The surface that the binder covers on this target, an AAA family ATPase from the Terrabacteria group, is a set of β-strands with their flanking helices and loops. The sequence shown may be a single domain of the protein.

Target: MSHGESFFRIAESQFRGNGLYFLDEPEAALSPQRQLALLRKICMCVKNGAQFFIVTHSPILLGIPYAQILSFDEDGIHVTEYEDTDSYLVTSLFINRREYILKQILEDEQSYN

Starting minibinder: MKLSELIDGEIFIMIKIEDSEKNIKLLEKYIKLLKEGKIKPEILYETEDVYVYRFDKASSLEELLKKVEK

A model of the two together, with the target as the first chain:
Amino acid sequence: MSHGESFFRIAESQFRGNGLYFLDEPEAALSPQRQLALLRKICMCVKNGAQFFIVTHSPILLGIPYAQILSFDEDGIHVTEYEDTDSYLVTSLFINRREYILKQILEDEQSYN
Amino acid sequence: MKLSELIDGEIFIMIKIEDSEKNIKLLEKYIKLLKEGKIKPEILYETEDVYVYRFDKASSLEELLKKVEK
């Protein structure tokens, strides 16, 4: 049984419509499809009274609806919009302009030699 | 302990409609208590990379922190 399969089974069986949960980088064990399934489960639990705090860099999990996103830096904790996160910006740019981004990255590697 | 790495990450909060200033203050207090070792959650899942914790005696962070301070 893979780690992702084990984690998803725990989420399905142990996440309830009440309680307080902290998840640290749950996307590390999950495919994008499993991340969407996790998102669905979290949203259902929250609607029923649960509260979740999630440390994540996943552009899928950061996109959970009605979520408040907080960014940490040297000056403290700041409210951040989903579209302003590095996770969203970098991923969106790469998906929409894959060949352009790859050329930029590979040109920088030419100075490697 | 590993949740103390929140300084370097993006975090989202799935909460009921509440004041963002209140949520920030609650989270800062939680992080401080976690760093001091004063909070011990129930571990639901833990690997080298993924950690999932639950507090089954509280339904919100505010409720949890009130209990710890008492």

All structures and outcomes here are computed predictions, and none comes from an assay. The binder's first strand initially pairs with the target backbone around Ile54 and Leu70, and its third strand runs along the target from Leu20 to Asp24. Each candidate carries mutations in the binder and is compared with the incumbent, the best design so far.

The first candidate, p.Glu10Ser + p.Leu44Val + p.Val50Ile + p.Ala58Pro, is predicted to destabilize the complex. Position 10 trades its backbone hydrogen bond to target Thr56 for one to Phe72. The shorter Val44 touches the target's Gln14 in place of Phe15 and Tyr21, a loss of aromatic packing that may outweigh the wider reach of Ile50.

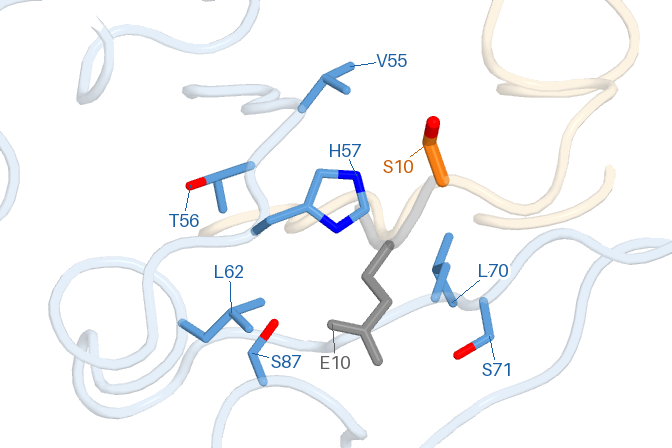
The p.Glu10Ser site near target Thr56 and His57, with the old side chain gray, the new one orange and target residues blue. Here and below, any dashes link polar atoms that lie close in one sampled model; the text counts only contacts that most of the models share.

Destabilization is also predicted for p.Gly9Lys + p.Met14Gly + p.Tyr45Ile + p.Phe55Met. Binder Met14 lies against the target's Ile42, Val46, Ile64 and Ala67, and glycine vacates that hydrophobic patch. Ile45 also gives up the tyrosine's hydrogen bond to the backbone of target His3. Either loss could contribute.

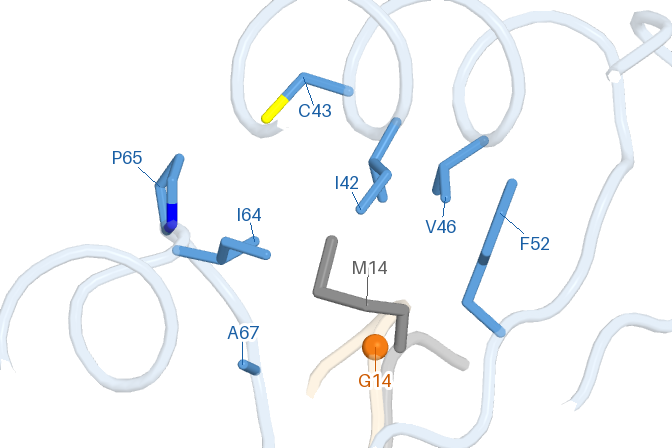
The p.Met14Gly site with target Ile42, Val46, Ile64 and Ala67.

With p.Ile11Phe + p.Ser20Arg, predicted stability is essentially unchanged. Binder Phe11 adds packing on target Ile54 and Leu70, and Arg20 settles against target Gln68 and Val79. The extra contact brings no evident benefit, and the starting design remains the incumbent.

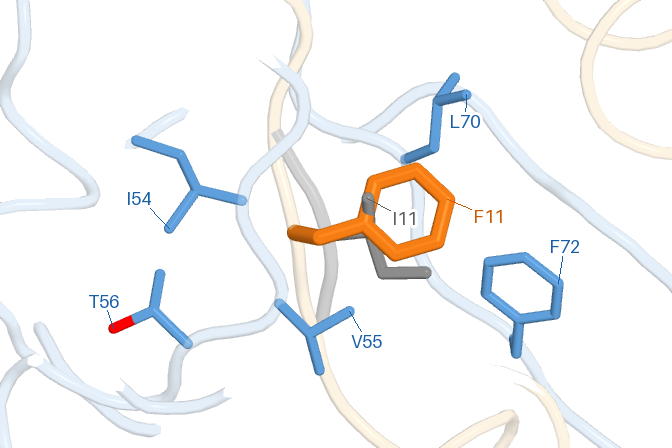
The p.Ile11Phe site with target Ile54, Val55, Leu70 and Phe72.

The candidate p.Glu28Ala + p.Phe55Tyr + p.Ser59Asn is predicted to stabilize the complex and becomes the incumbent. Binder Tyr55 preserves the ring's packing on target Leu20 and Phe22, while Ala28 lets go of target Ile77. Asn59 hydrogen-bonds to the backbone of target Gly19, which serine only grazes. That bond is a plausible source of the gain, though it is not tested alone.

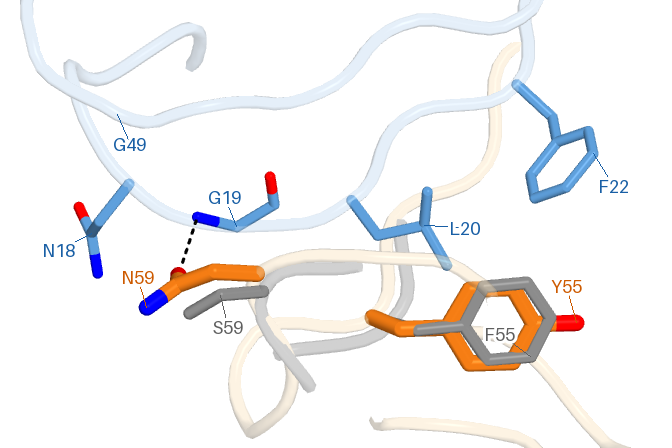
The p.Phe55Tyr + p.Ser59Asn sites with target Gly19, Leu20 and Phe22.

Next, p.Phe12Met + p.Ile15Leu is predicted to stabilize the complex further, and both mutations are kept. Met12 retains most of the ring's hydrophobic partners, including target Ile54, Leu61 and Leu62, while Leu15, like the isoleucine, makes only glancing contact. Binder Gly9 gains a backbone bond to target Phe72, so the flexible methionine may let the strand seat more comfortably.

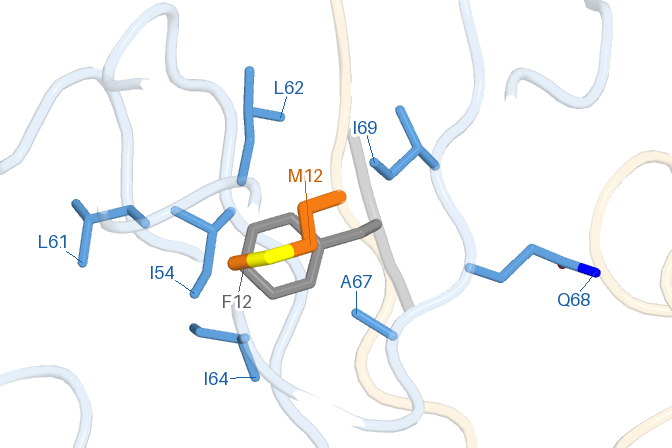
The p.Phe12Met site with target Ile54, Leu61, Leu62 and Ile64.

The combination p.Tyr51Glu + p.Tyr53Leu + p.Ala58Ser + p.Ser60Thr is predicted to stabilize the complex and is carried forward. Leu53 packs on target Phe22, where the incumbent's tyrosine holds only a backbone bond. Glu51 keeps its backbone pairing with target Asp24 but brings like charges together. Ser58 and Thr60 change little.

In this new incumbent the binder's first strand sits about one residue out of its former register. Met12 now faces target Phe53 and Phe72, Ile13 pairs with target Ile54, and Lys16 bonds to target Gln51. Since neighboring side chains point to opposite faces of a strand, this changes their surroundings considerably.

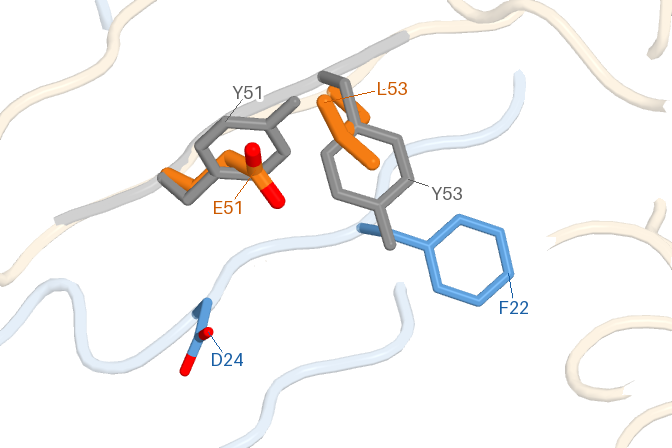
The p.Tyr51Glu + p.Tyr53Leu sites with target Phe22 and Asp24.

The candidate p.Met12Arg + p.Met14Tyr + p.Tyr30Phe + p.Leu64Met is predicted to destabilize the complex severely. Both methionines of the first strand normally rest on target Phe53. Their replacements take other backbone partners, Arg12 pairing with target Thr56 and Tyr14 with target Ile54. Phe30 and Met64 keep the old contacts, which points to the displaced strand as the likelier cause.

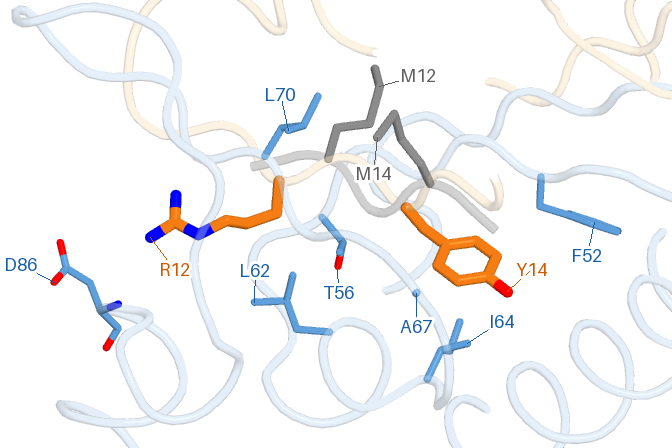
The p.Met14Tyr + p.Met12Arg sites with target Phe52, Thr56, Leu62 and Ile64.

A large destabilization is likewise predicted for p.Ile24Leu + p.Tyr30Ser. Binder Leu24 still touches target Leu70 and Ile77, but Ser30 is too short to replace the tyrosine against target Phe22. The missing ring is the visible loss, although a poorer fit of leucine cannot be excluded.

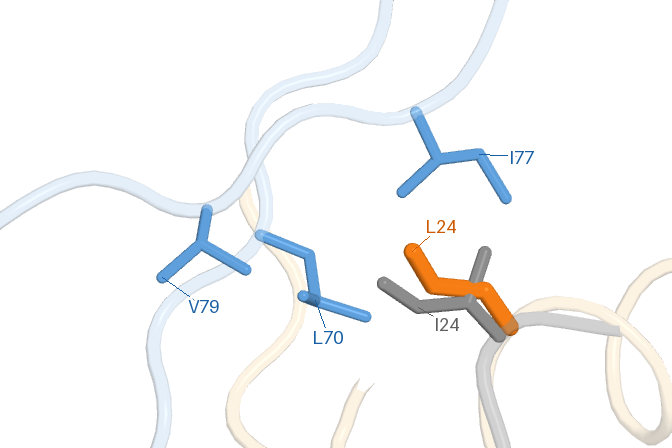
The p.Ile24Leu site with target Leu70, Ile77 and Val79.

For p.Tyr30Lys + p.Val52Trp + p.Arg54Glu, the prediction is again a sharply destabilized complex. No reliable bound arrangement emerges, so only the old contacts offer clues. Binder Val52 fits among target Phe7, Phe15 and Leu23, where tryptophan may be too bulky. The candidate also removes Tyr30 from target Phe22, and Arg54 from target Gln14 and Tyr21.

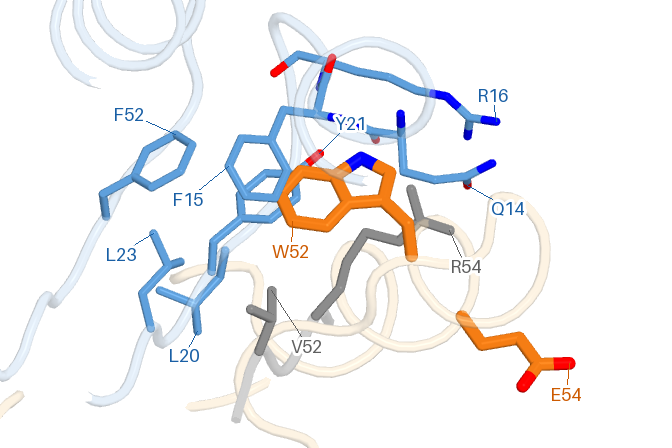
The p.Val52Trp + p.Arg54Glu sites, laid onto the incumbent's pose, with target Gln14, Phe15, Tyr21 and Leu23.

The pair p.Ile13Ala + p.Val50Thr is predicted to leave stability about where it is, and is not adopted. Ala13 loses the isoleucine's packing on target Thr56, Leu61 and Leu62, while Thr50 gains a hydrogen bond to the backbone of target Glu25. The effects may cancel, or position 13 may need little bulk.

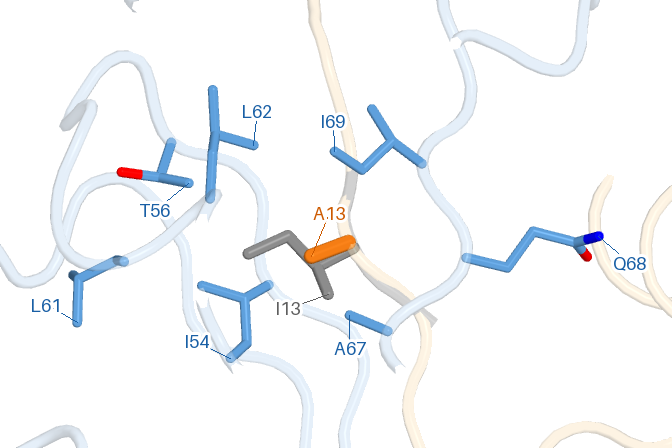
The p.Ile13Ala site with target Ile54, Thr56, Leu61 and Leu62.

The candidate p.Met1Leu + p.Met12Gln + p.Asp49Asn is predicted to destabilize the complex. Binder positions 1 and 49 have little to do with the target before or after. Gln12, however, leaves target Phe53 and Phe72 for Leu62 and Ile69, and its neighbors change partners too. A polar amide seems less able than methionine to hold this register.

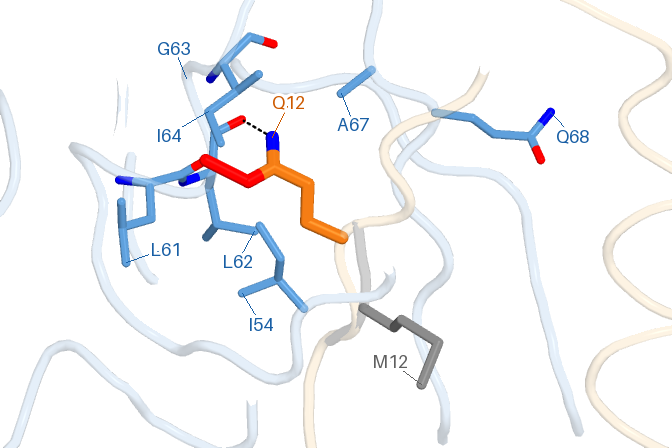
The p.Met12Gln site with target Ile54, Leu61, Leu62 and Ile64.

With p.Met12Tyr + p.Tyr45Gln, the complex is predicted to be greatly destabilized. Tyr12 makes only faint contact and loses the backbone bond to target Leu70, suggesting that a rigid ring fits poorly here. Gln45 still touches target Phe7 and Ile10 but, like the earlier isoleucine, lacks the bond to target His3.

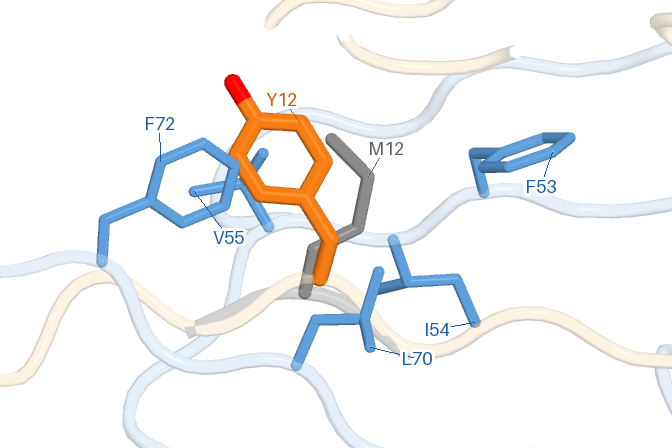
The p.Met12Tyr site with target Phe53, Leu70 and Phe72.

The mutations p.Leu6Tyr + p.Tyr55Arg are also predicted to destabilize the complex markedly. Arg55 abandons target Leu20 and Phe22, backbone pairing included, and turns to Gln14 and Tyr21. Binder Leu44 loses its hold on target Phe15 and Tyr21 as well. This disturbance probably outweighs the new packing of Tyr6 on target Asp24, Glu25 and Val55.

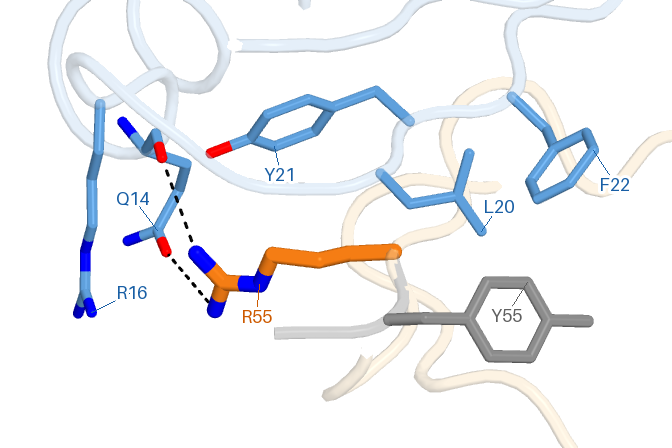
The p.Tyr55Arg site with target Gln14, Leu20, Tyr21 and Phe22.

The candidate p.Leu27Lys + p.Tyr45Phe + p.Leu64Gln is predicted to destabilize the complex heavily, and its placement on the target is uncertain. In the incumbent, Leu27 covers target Phe53 and Phe72, and Leu64 covers target Leu20. Both become polar, while Phe45 lacks the hydroxyl suited to bonding with the backbone of target His3. Their separate costs are unknown.

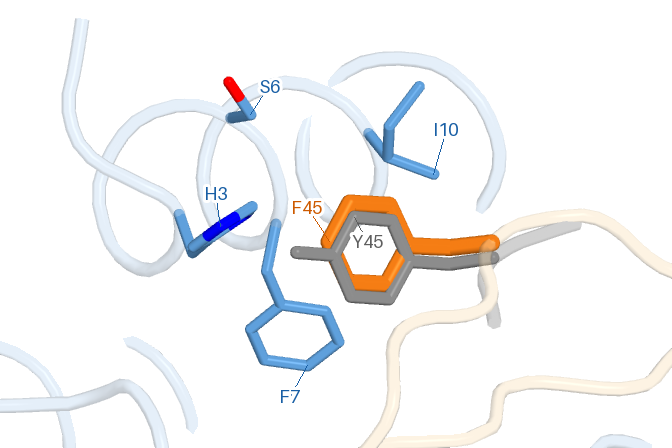
The p.Tyr45Phe site with target His3, Ser6, Phe7 and Ile10.

The pair p.Ile13Val + p.Asn23Ile is predicted to stabilize the complex and yields a new incumbent. Val13 packs less widely than isoleucine but keeps the backbone bond to target Ile54 and the contact with Leu62. Ile23 rests on target Phe53, which the asparagine hardly reaches, and binder Ile17 joins it. Better burial of that ring is a reasonable explanation.

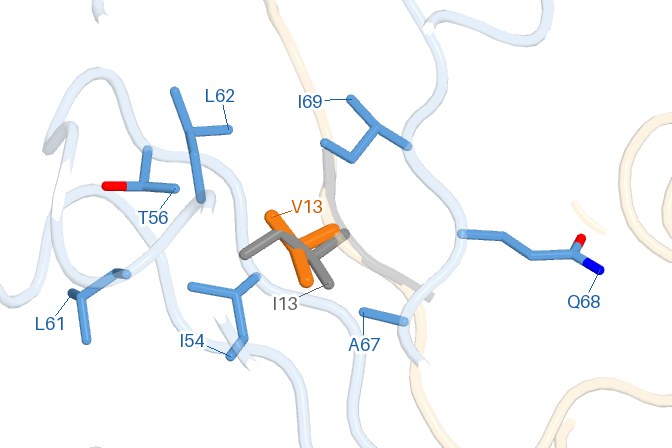
The p.Ile13Val site with target Ile54, Thr56, Leu61 and Leu62.

No appreciable change in stability is predicted for p.Leu3Ile + p.Lys16Arg + p.Leu64Phe, so the incumbent stands. Each mutation preserves its residue's chemistry. Ile3 stays on target Phe22 and Phe64 on target Leu20, while Arg16 keeps the lysine's bonds to target Gly49 and Gln51 and adds one to the backbone of Ala50.

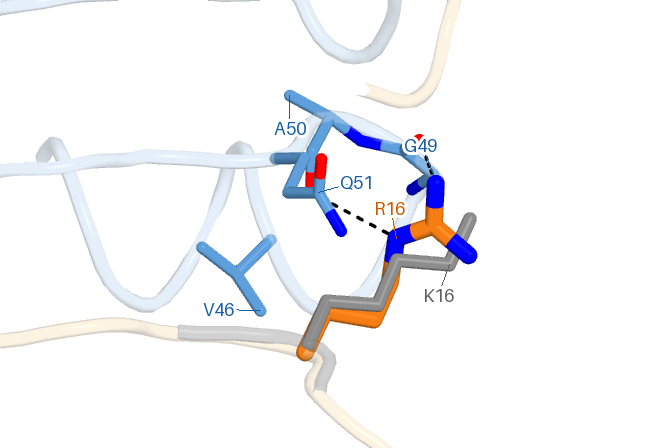
The p.Lys16Arg site with target Val46, Gly49, Ala50 and Gln51.

The candidate p.Lys16Phe + p.Ile24Leu + p.Leu27Val + p.Glu51Arg is predicted to destabilize the complex substantially. Phe16 packs on target Val46 but forfeits the hydrogen bonds to Gly49 and Gln51, and binder Glu10 loses its bond to target His57, so the strand may loosen at both ends. Leu24 and Val27 remain on hydrophobic partners. Arg51 removes the like-charge pairing with target Asp24 without rescuing the design.

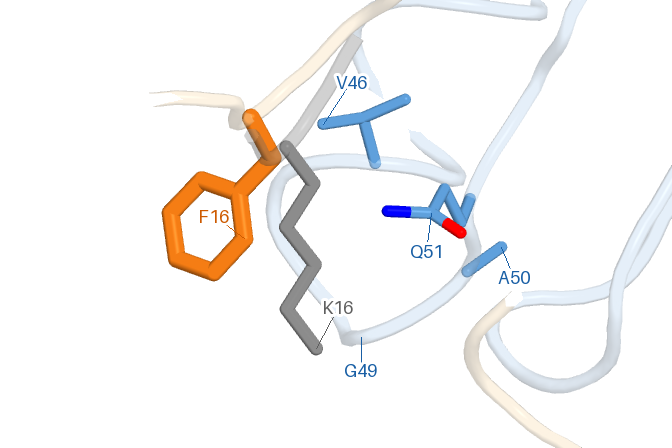
The p.Lys16Phe site with target Val46, Gly49 and Gln51.

A destabilized complex is predicted for p.Leu15Val + p.Leu53Glu + p.Asn59Asp. In the present register, binder Leu15 pairs with target Phe52 and fills the patch of Val46, Ile64 and Ala67 first occupied by binder Met14. Valine scarcely reaches it. Glu53 also stops packing on target Phe22, whereas Asp59 keeps the bond to target Gly19. Lost hydrophobic contact is the likely cost.

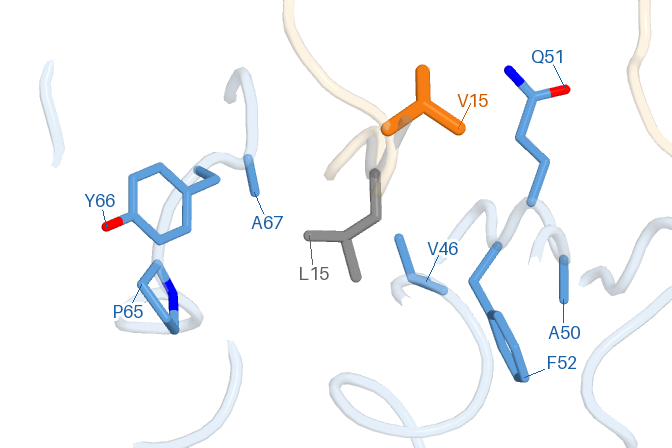
The p.Leu15Val site with target Val46, Phe52 and Ala67.

The pair p.Ile23Glu + p.Ser58Pro is predicted to destabilize the complex. Glu23 still touches target Phe53 and adds a hydrogen bond to Gln51, and Pro58 retains the backbone bond to target Leu20. The contacts do not explain the decline, though a charge beside the ring or a stiffened loop could be responsible.

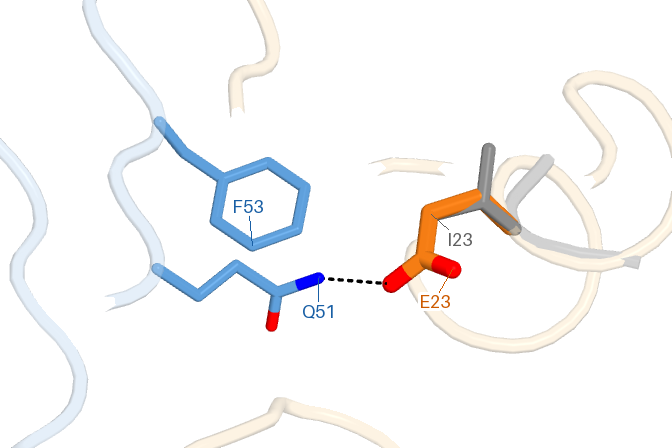
The p.Ile23Glu site with target Gln51 and Phe53.

The best design overall is therefore the incumbent completed by p.Ile13Val + p.Asn23Ile. It is predicted to form a far more stable complex than the starting binder, with a confidently modelled interface.

Final sequence: MKLSELIDGEIMVMLKIEDSEKIIKLLAKYIKLLKEGKIKPEILYETEDVEVLRYDKSNTLEELLKKVEK

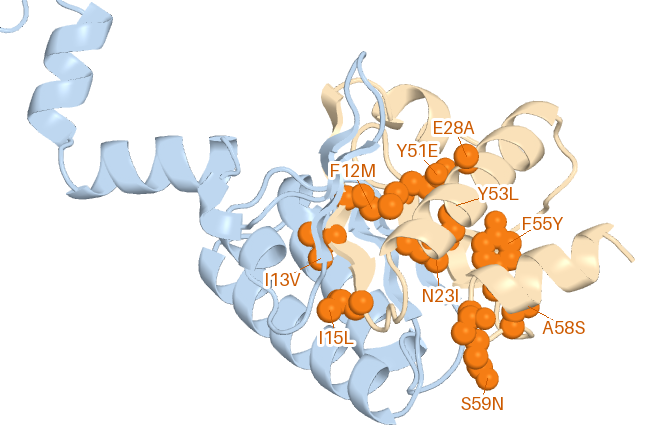
The final complex, with the target pale blue, the binder pale orange and side chains that differ from the start as orange spheres.

The predictions favor a binder that pairs backbone to backbone with the target through both its first and third strands and covers the adjacent hydrophobic side chains. On the first strand, that means flexible, nonpolar methionines at positions 12 and 14 against target Phe53, a modest side chain such as valine at 13, leucine at 15 reaching target Val46 and Ile64, and lysine or arginine at 16 bonding near target Gly49. Binder Ile23 and Leu27 complete the cover of target Phe53.

Along the third strand, the favored residues are a compact valine at 52 against target Phe7 and Phe15, leucine at 53 on target Phe22, and an aromatic ring at 55 across target Leu20 and Phe22. Nearby, the predictions favor tyrosine at binder positions 30 and 45, asparagine at 59 for the backbone of target Gly19, and a large hydrophobic residue at 64.

The changes to avoid, judged always from mutations made in groups, are polar or bulky replacements at binder position 12, charges at hydrophobic sites such as 23, 27, 53 and 55, truncation at 14, 15 or 30, and proline at 58. Added contacts do little for predicted stability when the strand pairing is disturbed.